# Side-chain swaps in a minibinder against a MarR family regulator

The target is a DNA-binding transcriptional regulator of the MarR family, possibly a single domain of it. Its site is a mostly helical surface that combines nonpolar side chains with charged groups and accessible backbone.

Target sequence: MREGVRPRDPERAAALELVHRLRDVALRLDLAIGEFAKTTGLHNTDVRALVRLLDAERAGVEATPTWLAQQLGMTSQATTAVIHRLEAAGHVERRRSRTDGRSSRLQVSDSAIALGWQFFGPLLDQLVATTSTFTKDDQATITKYLTALTEAID

The 90-residue starting binder: MKFFIKVFKNPEGFEEYKEDFMEYAEQILQNRLKSELKERLEENGDVDEEEEKKILKKLKKKYEKRAKRIYKLFMKRIKELLEKLEEEEQ

Folding the sequences together gives this model.
């Protein structure tokens, strides 16, 4: 190897900086989950599950226990415990799957939608205001970038 | 909570926040509305455009009422939390 420690090209360096800033934003958002868990008495994983279920409702995605386990990166047993706590708290209900009548799907309750606004409302207000300082063309480019990153990770 | 304290102590912010909530809740519920519409159209067989519009109008009212009930649940929760924060500051 001619150069064991060789500088990378500037395009790679700029791309890495952008990825690091994305990671920093993600870590700050995860801190918000922890703070919310403390104020509501839920586990961090319970809040993450609730957020994923609310997002699934908005996107029209059918949320099954298997799907949720995959989303959380957890075992089926650990995911079942999360679902049970959310059911006991009145935030999640089981329904018959619309595509496979032998399986169940998870549906958020009215109380979960109300609780979700307590979490999302302040966060979205700040983030939307910041986003609105960018042009529509900039926002379209940012959307394309974030979509591509999500697909690359999944 | 600091955001909620600021917003709910400002009467004008309070009403704007309600409108934002209604939009949020309706976005979450819209896919349920669409699914229920599909089910009703299938149950009634072939319906014309006028009947479909009537069914859709009834469903929109139903889900608007549901969103308003959810807002009341949210308001109850946030008022209780604000009361607890005031006690802790004492």
């Amino acid at each position: 190897m001619r150069e064991g420690v060789r500088p990378r090209d500037p395009e790679r360096a700029a791309a890495l900086e952008l990825v690091h800033r994305l990671r920093d934003v993600a870590l700050r958002l995860d801190l918000a989950i922890g703070e919310f868990a403390k104020t509501t008495g839920l586990h961090n994983t319970d809040v993450r599950a609730l957020v994923r279920l609310l997002d699934a409702e908005r996107a029209g995605v059918e949320a099954t226990p298997t799907w949720l386990a995959q989303q959380l990166g957890m075992t089926s047993q650990a995911t079942t415990a999360v679902i049970h706590r959310l059911e006991a708290a009145g935030h999640v209900e089981r329904r018959r799957s619309r595509t496979d009548g032998r399986s169940s799907r998870l549906q958020v309750s009215d109380s979960a939608i109300a609780l979700g606004w307590q979490f999302f409302g302040p966060l979205l207000d700040q983030l939307v205001a910041t986003t609105s300082t960018f042009t529509k063309d900039d926002q379209a480019t940012i959307t394309k970038y974030l979509t591509a990153l999500t697909e690359a990770i999944d | 909570m600091k955001f909620f304290i600021k917003v709910f102590k400002n009467p004008e912010g309070f009403e704007e926040y309600k409108e934002d909530f209604m939009e949020y809740a309706e976005q979450i519920l819209q896919n349920r509305l669409k699914s229920e519409l599909k089910e009703r159209l299938e149950e009634n067989g072939d319906v014309d455009e006028e009947e479909e519009k009537k069914i859709l109008k009834k469903l929109k009212k139903k889900y608007e009422k549901r969103a308003k009930r959810i807002y009341k649940l949210f308001m109850k929760r946030i008022k209780e939390l604000l009361e607890k924060l005031e006690e802790e500051e004492q």

All structures and binding effects described here are computed, and however plausible, none has been measured.

Initially, binder helix 1 lies against target P122, helix 2 runs from target W117 past I113 to E57 and R58, and helix 3 covers target D110, A114 and Q118. Swaps always refer to the binder. Each variant is built on and compared with the working design, the best one up to that point.

## Helix 2 and its neighbouring helices

Applied to the starting binder, F4H, R32M and L73G are predicted to be highly detrimental to binding. In helix 2, R32 forms a salt bridge with target E57 and a hydrogen bond to the backbone of target V108; methionine packs there but supplies neither bond. Glycine removes a helix 3 contact with target D110 and may loosen the helix. These losses plausibly outweigh the new bond from H4, in helix 1, to the target Q118 backbone. The swaps are dropped.

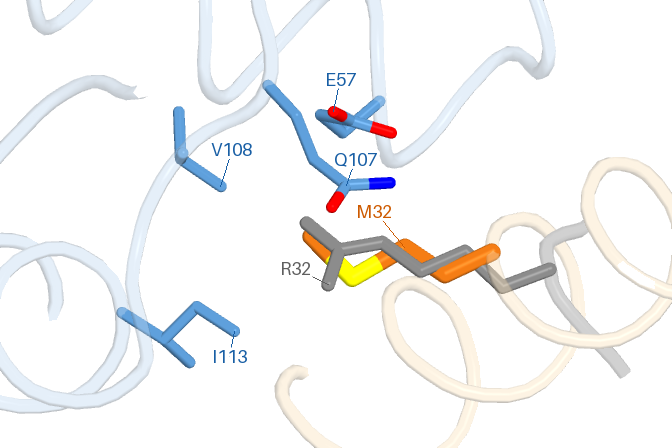
R32M is shown with target E57, Q107, V108 and I113, the old side chain in gray, the new one in orange and target residues in blue. Each close-up shows one of several predicted models, with close polar atoms joined by dashes; the text goes by what most predictions agree on, which may be fewer bonds.

With G13L, D20H, E39D and R77L on the binder, predicted binding goes up. In helix 2, H20 stays against target W117 and adds a hydrogen bond to target D125, which the old aspartate might have repelled. Binder D39 gains salt bridges to target R98 and R105, while L13 makes no lasting contact. In helix 3, leucine replaces a loosely engaged arginine and settles against target A114 and L115. Any of these may contribute, and all four swaps enter the working design.

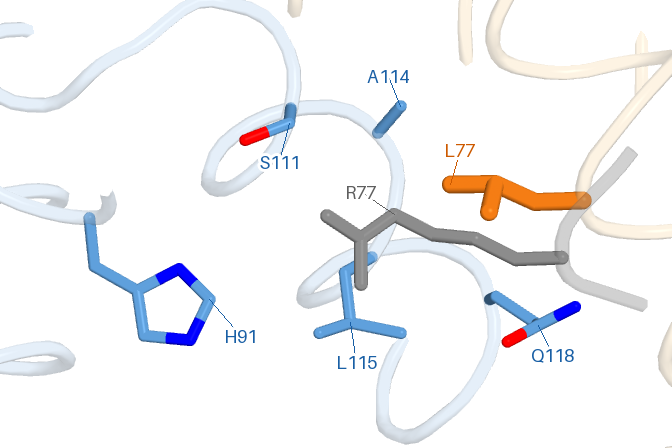
R77L is shown beside target H91, S111, A114, L115 and Q118.

The variant F3S, H20N, I70Y and I78L has much lower predicted affinity and is set aside. Serine gives up the packing of helix 1 residue F3 against target P122, L123 and Q126, the likeliest cost. The other swaps change less: binder N20 keeps the histidine's partners, Y70 adds a hydrogen bond to target D110, and position 78 still only grazes target Q118.

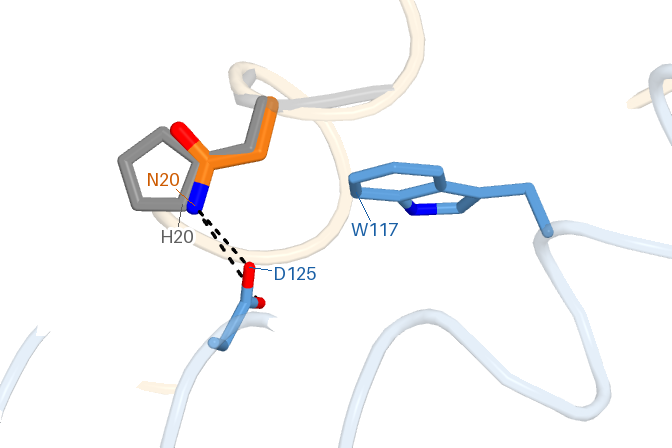
H20N is shown with target W117 and D125.

The F4Y, F21E, E43Q and L77D swaps sharply reduce predicted affinity and are not kept. The binder cannot be placed reliably, so its new contacts are unknown. Previously, binder F21 in helix 2 lay against target I113, A114 and W117, and binder L77 against target A114 and L115. Burying carboxylates on this nonpolar surface would be costly, although that explanation remains an inference.

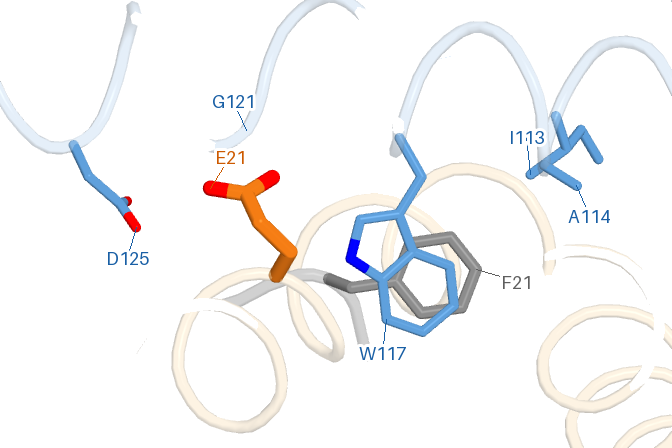
F21E is shown with target I113, A114, W117, G121 and D125.

Introduced into helix 2, E16H and N31K are expected to harm binding severely. Binder N31 hydrogen-bonds to the backbone of target E57 and R58 and rests on target G60, whereas lysine only brushes this segment. A short amide probably fits the backbone geometry better than a long, flexible amine. Binder H16 gains just a glancing contact with target D125. Neither swap is retained.

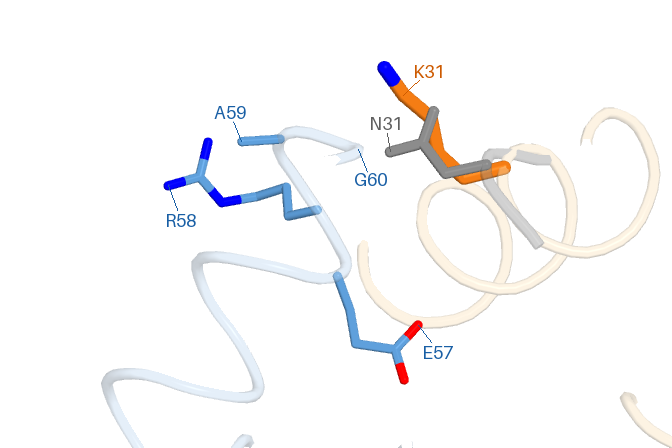
N31K is shown beside target E57, R58, A59 and G60.

With F21I and D39E in helix 2, modelled binding goes down, and the working design stands. Isoleucine still meets target W117 but no longer reaches I113 or A114. Glutamate preserves the charge at binder position 39 yet loses the salt bridges to target R98 and R105. Both swaps look conservative, which suggests that shape or length matters at one position or both.

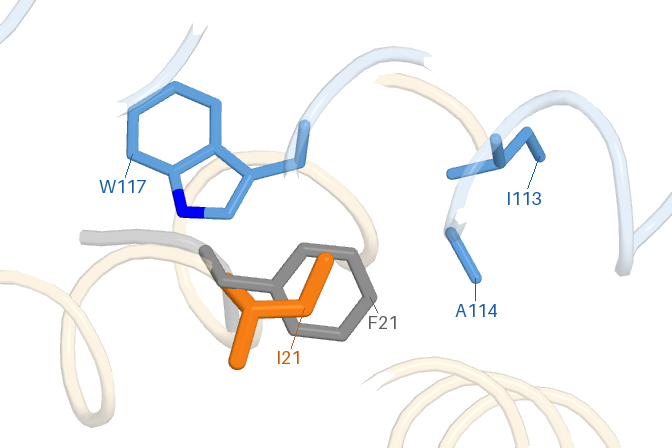
F21I is shown with target I113, A114 and W117.

## The surfaces around target G121 and R58

For the variant F4Q and Y17N, computed affinity is higher, and both swaps are carried forward. In helix 2, Y17 lay against target W117, G121 and P122; the smaller asparagine hydrogen-bonds to target W117, D125 and the G121 backbone. In helix 1, Q4 trades packing on target P122 for a bond to the Q118 backbone and contact with F119. Binder F8 now reaches target Q118 and P122, perhaps because removing the rings makes room.

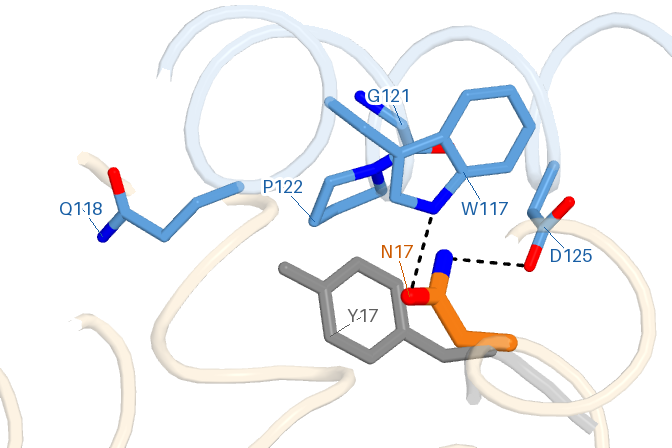
Y17N is shown among target W117, Q118, G121, P122 and D125.

The I28D, K38H and L81F swaps greatly reduce modelled affinity and are discarded. In helix 2, I28 contacts target E57, R58 and I113, but aspartate keeps only R58, with which it forms a salt bridge. That charge pair apparently cannot replace the nonpolar packing, and binder N17 also loses its bond to target W117. Binder positions 38 and 81 have little or no contact before or after.

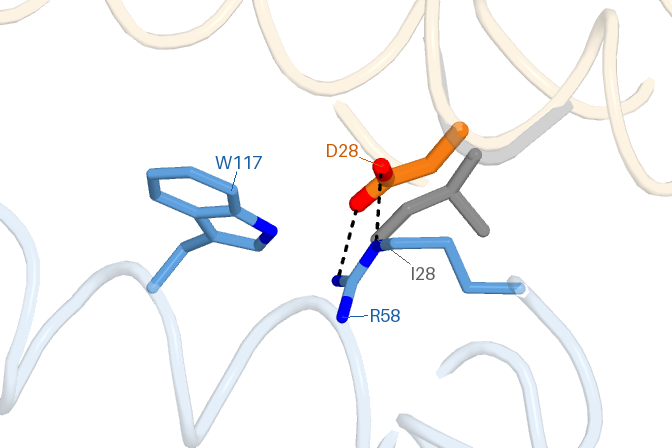
I28D is shown with target R58 and W117, the old binder laid onto the new pose.

Applied together, N17F, E43D, N44L and L73I are predicted to weaken binding, so none is adopted. Phenylalanine covers target W117, G121 and P122 but cannot make the asparagine's hydrogen bonds, a plausible cause. The decline comes despite an added salt bridge from binder D43 to target R96 and a contact from binder I73 to target A114. Binder position 44 stays off the interface.

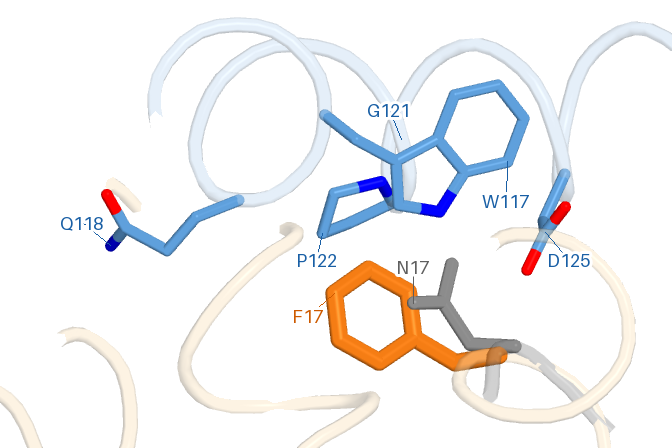
N17F is shown among target W117, Q118, G121, P122 and D125.

With Q27I and E36D in helix 2, predicted binding stays about level, and the working design is unchanged. Isoleucine loses the glutamine's hydrogen bond to the target R58 backbone but still leans on that residue, suggesting that the bond is dispensable. Neither acid at binder position 36 engages the target steadily.

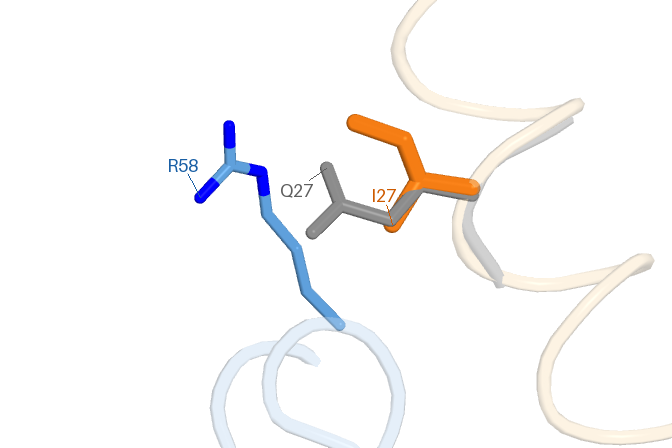
Q27I is shown beside target R58.

The variant N17Y and Q27E has lower expected affinity and is not kept. The restored tyrosine bonds to target W117 and Q118 through backbone atoms but lacks the bonds to target D125 and G121, and binder F8 loses its hold on target Q118 and P122. Binder E27 keeps only packing against target R58, as isoleucine did without evident cost. This points toward position 17, although the added charge could also matter.

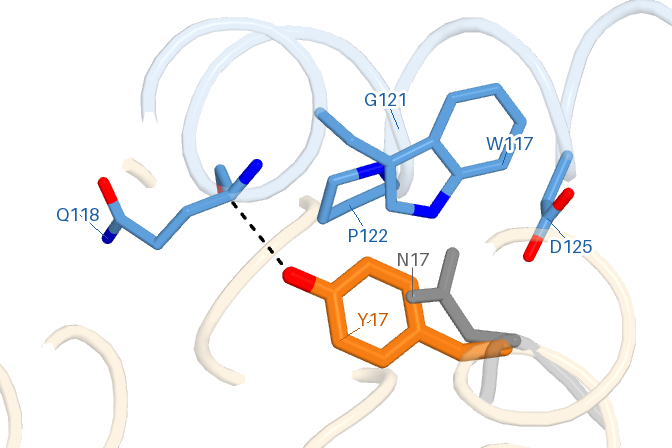
N17Y is shown among target W117, Q118, G121, P122 and D125.

## The target helix from D110 to F119

The Q4E, L77F and I78T swaps are roughly neutral for predicted affinity and are not carried forward. Binder E4 still contacts target F119 and hydrogen-bonds to Q118. In helix 3, F77 covers target A114 and L115 as leucine did, while position 78 remains marginal. The patch seems to accept either nonpolar side chain at binder position 77.

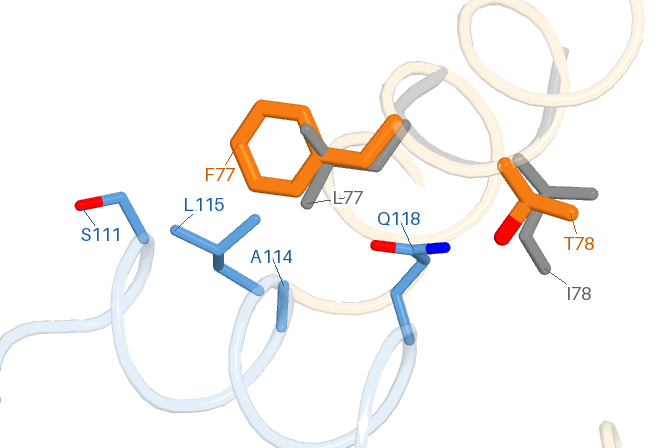
L77F and I78T are shown with target S111, A114, L115 and Q118.

Applied to the working design, Q4E, Y24H, L77Y and L81W are predicted to be strongly detrimental to binding and are dropped. Here E4 has no stable contact, and H24 in helix 2 keeps target W117 but loses R58. Binder Y77 retains the leucine's partners, while the formerly peripheral position 81 now presses on target T39, Q118 and F119. Binder F3 leaves target P122 and L123, so the bulkier helix 3 may displace helix 1, though no swap is isolated.

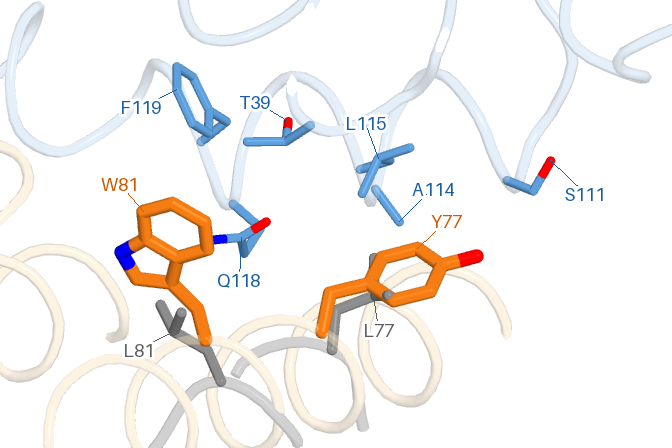
L77Y and L81W are shown with target T39, S111, A114, L115, Q118 and F119.

With L29Y, I70T and L81M on the binder, computed binding rises, and all three join the working design. In helix 2, L29 had no persistent contact, whereas tyrosine reaches target D110 and hydrogen-bonds to it, as suits a hydroxyl facing a carboxylate. In helix 3, the smaller T70 keeps target I113 and exchanges D110 for A114, possibly leaving room for the tyrosine. Binder M81, like leucine, only skims target Q118.

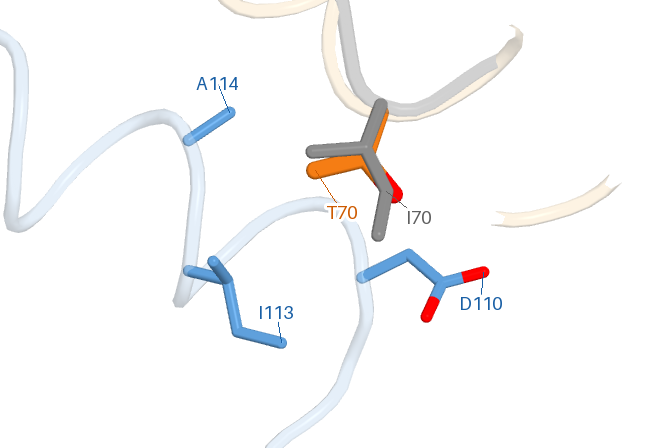
I70T is shown beside target D110, I113 and A114.

For the helix 2 variant Y24D and E36D, predicted affinity is similar, and neither swap is adopted. Binder D24 keeps contact with target R58 and W117 and adds a salt bridge to R58, while binder N17 loses its hydrogen bond to target W117. Gain and loss may cancel. Binder position 36 again has no steady partner.

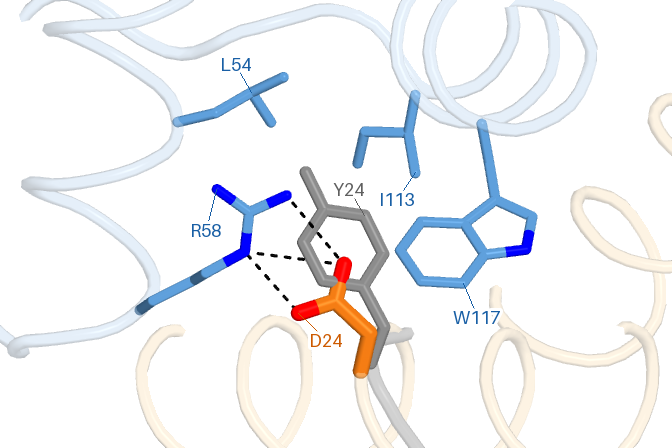
Y24D is shown with target L54, R58, I113 and W117.

## The whole interface

The best design carries F4Q, G13L, Y17N, D20H, L29Y, E39D, I70T, R77L and L81M. It is predicted to bind far better than the starting binder, and its interface is modelled with confidence.

Final sequence: MKFQIKVFKNPELFEENKEHFMEYAEQIYQNRLKSELKDRLEENGDVDEEEEKKILKKLKKKYEKRAKRTYKLFMKLIKEMLEKLEEEEQ

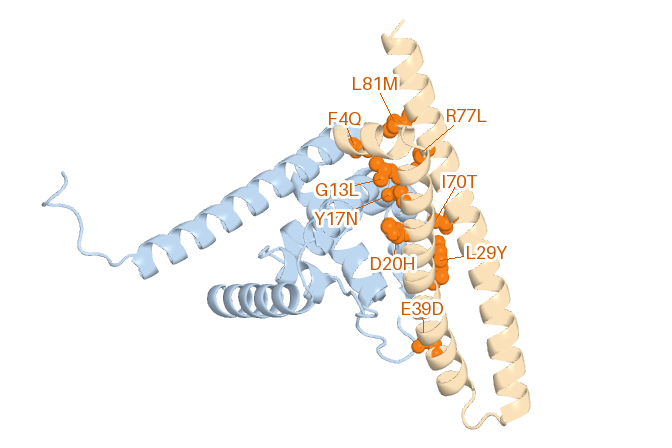
The final complex is shown with the target in pale blue, the binder in pale orange and side chains that differ from the start as orange spheres.

Because the swaps come in groups, preferences at single positions are inferred. The predictions favor nonpolar cover along the target helices: binder F3 on target P122 and L123, binder F21 and F74 around target W117, binder I28 on target I113, and leucine or phenylalanine at binder position 77 over target A114 and L115.

Around this core, they favor polar side chains of suitable reach. These are binder N17 and H20 at target D125, binder N31 at the backbone of target E57 and R58, binder R32 at target E57, binder Y29 at target D110, and binder D39 at target R105. Glutamine fits binder position 4, while positions 24, 27, 36 and 78 tolerate at least some change.

Predicted binding falls in variants that shrink binder F3 or F21, put acids at binder positions 21, 28 or 77, replace N17 with a ring, or remove the hydrogen bonds of N31 or R32. An added salt bridge does not by itself ensure better predicted binding, especially when it costs existing packing.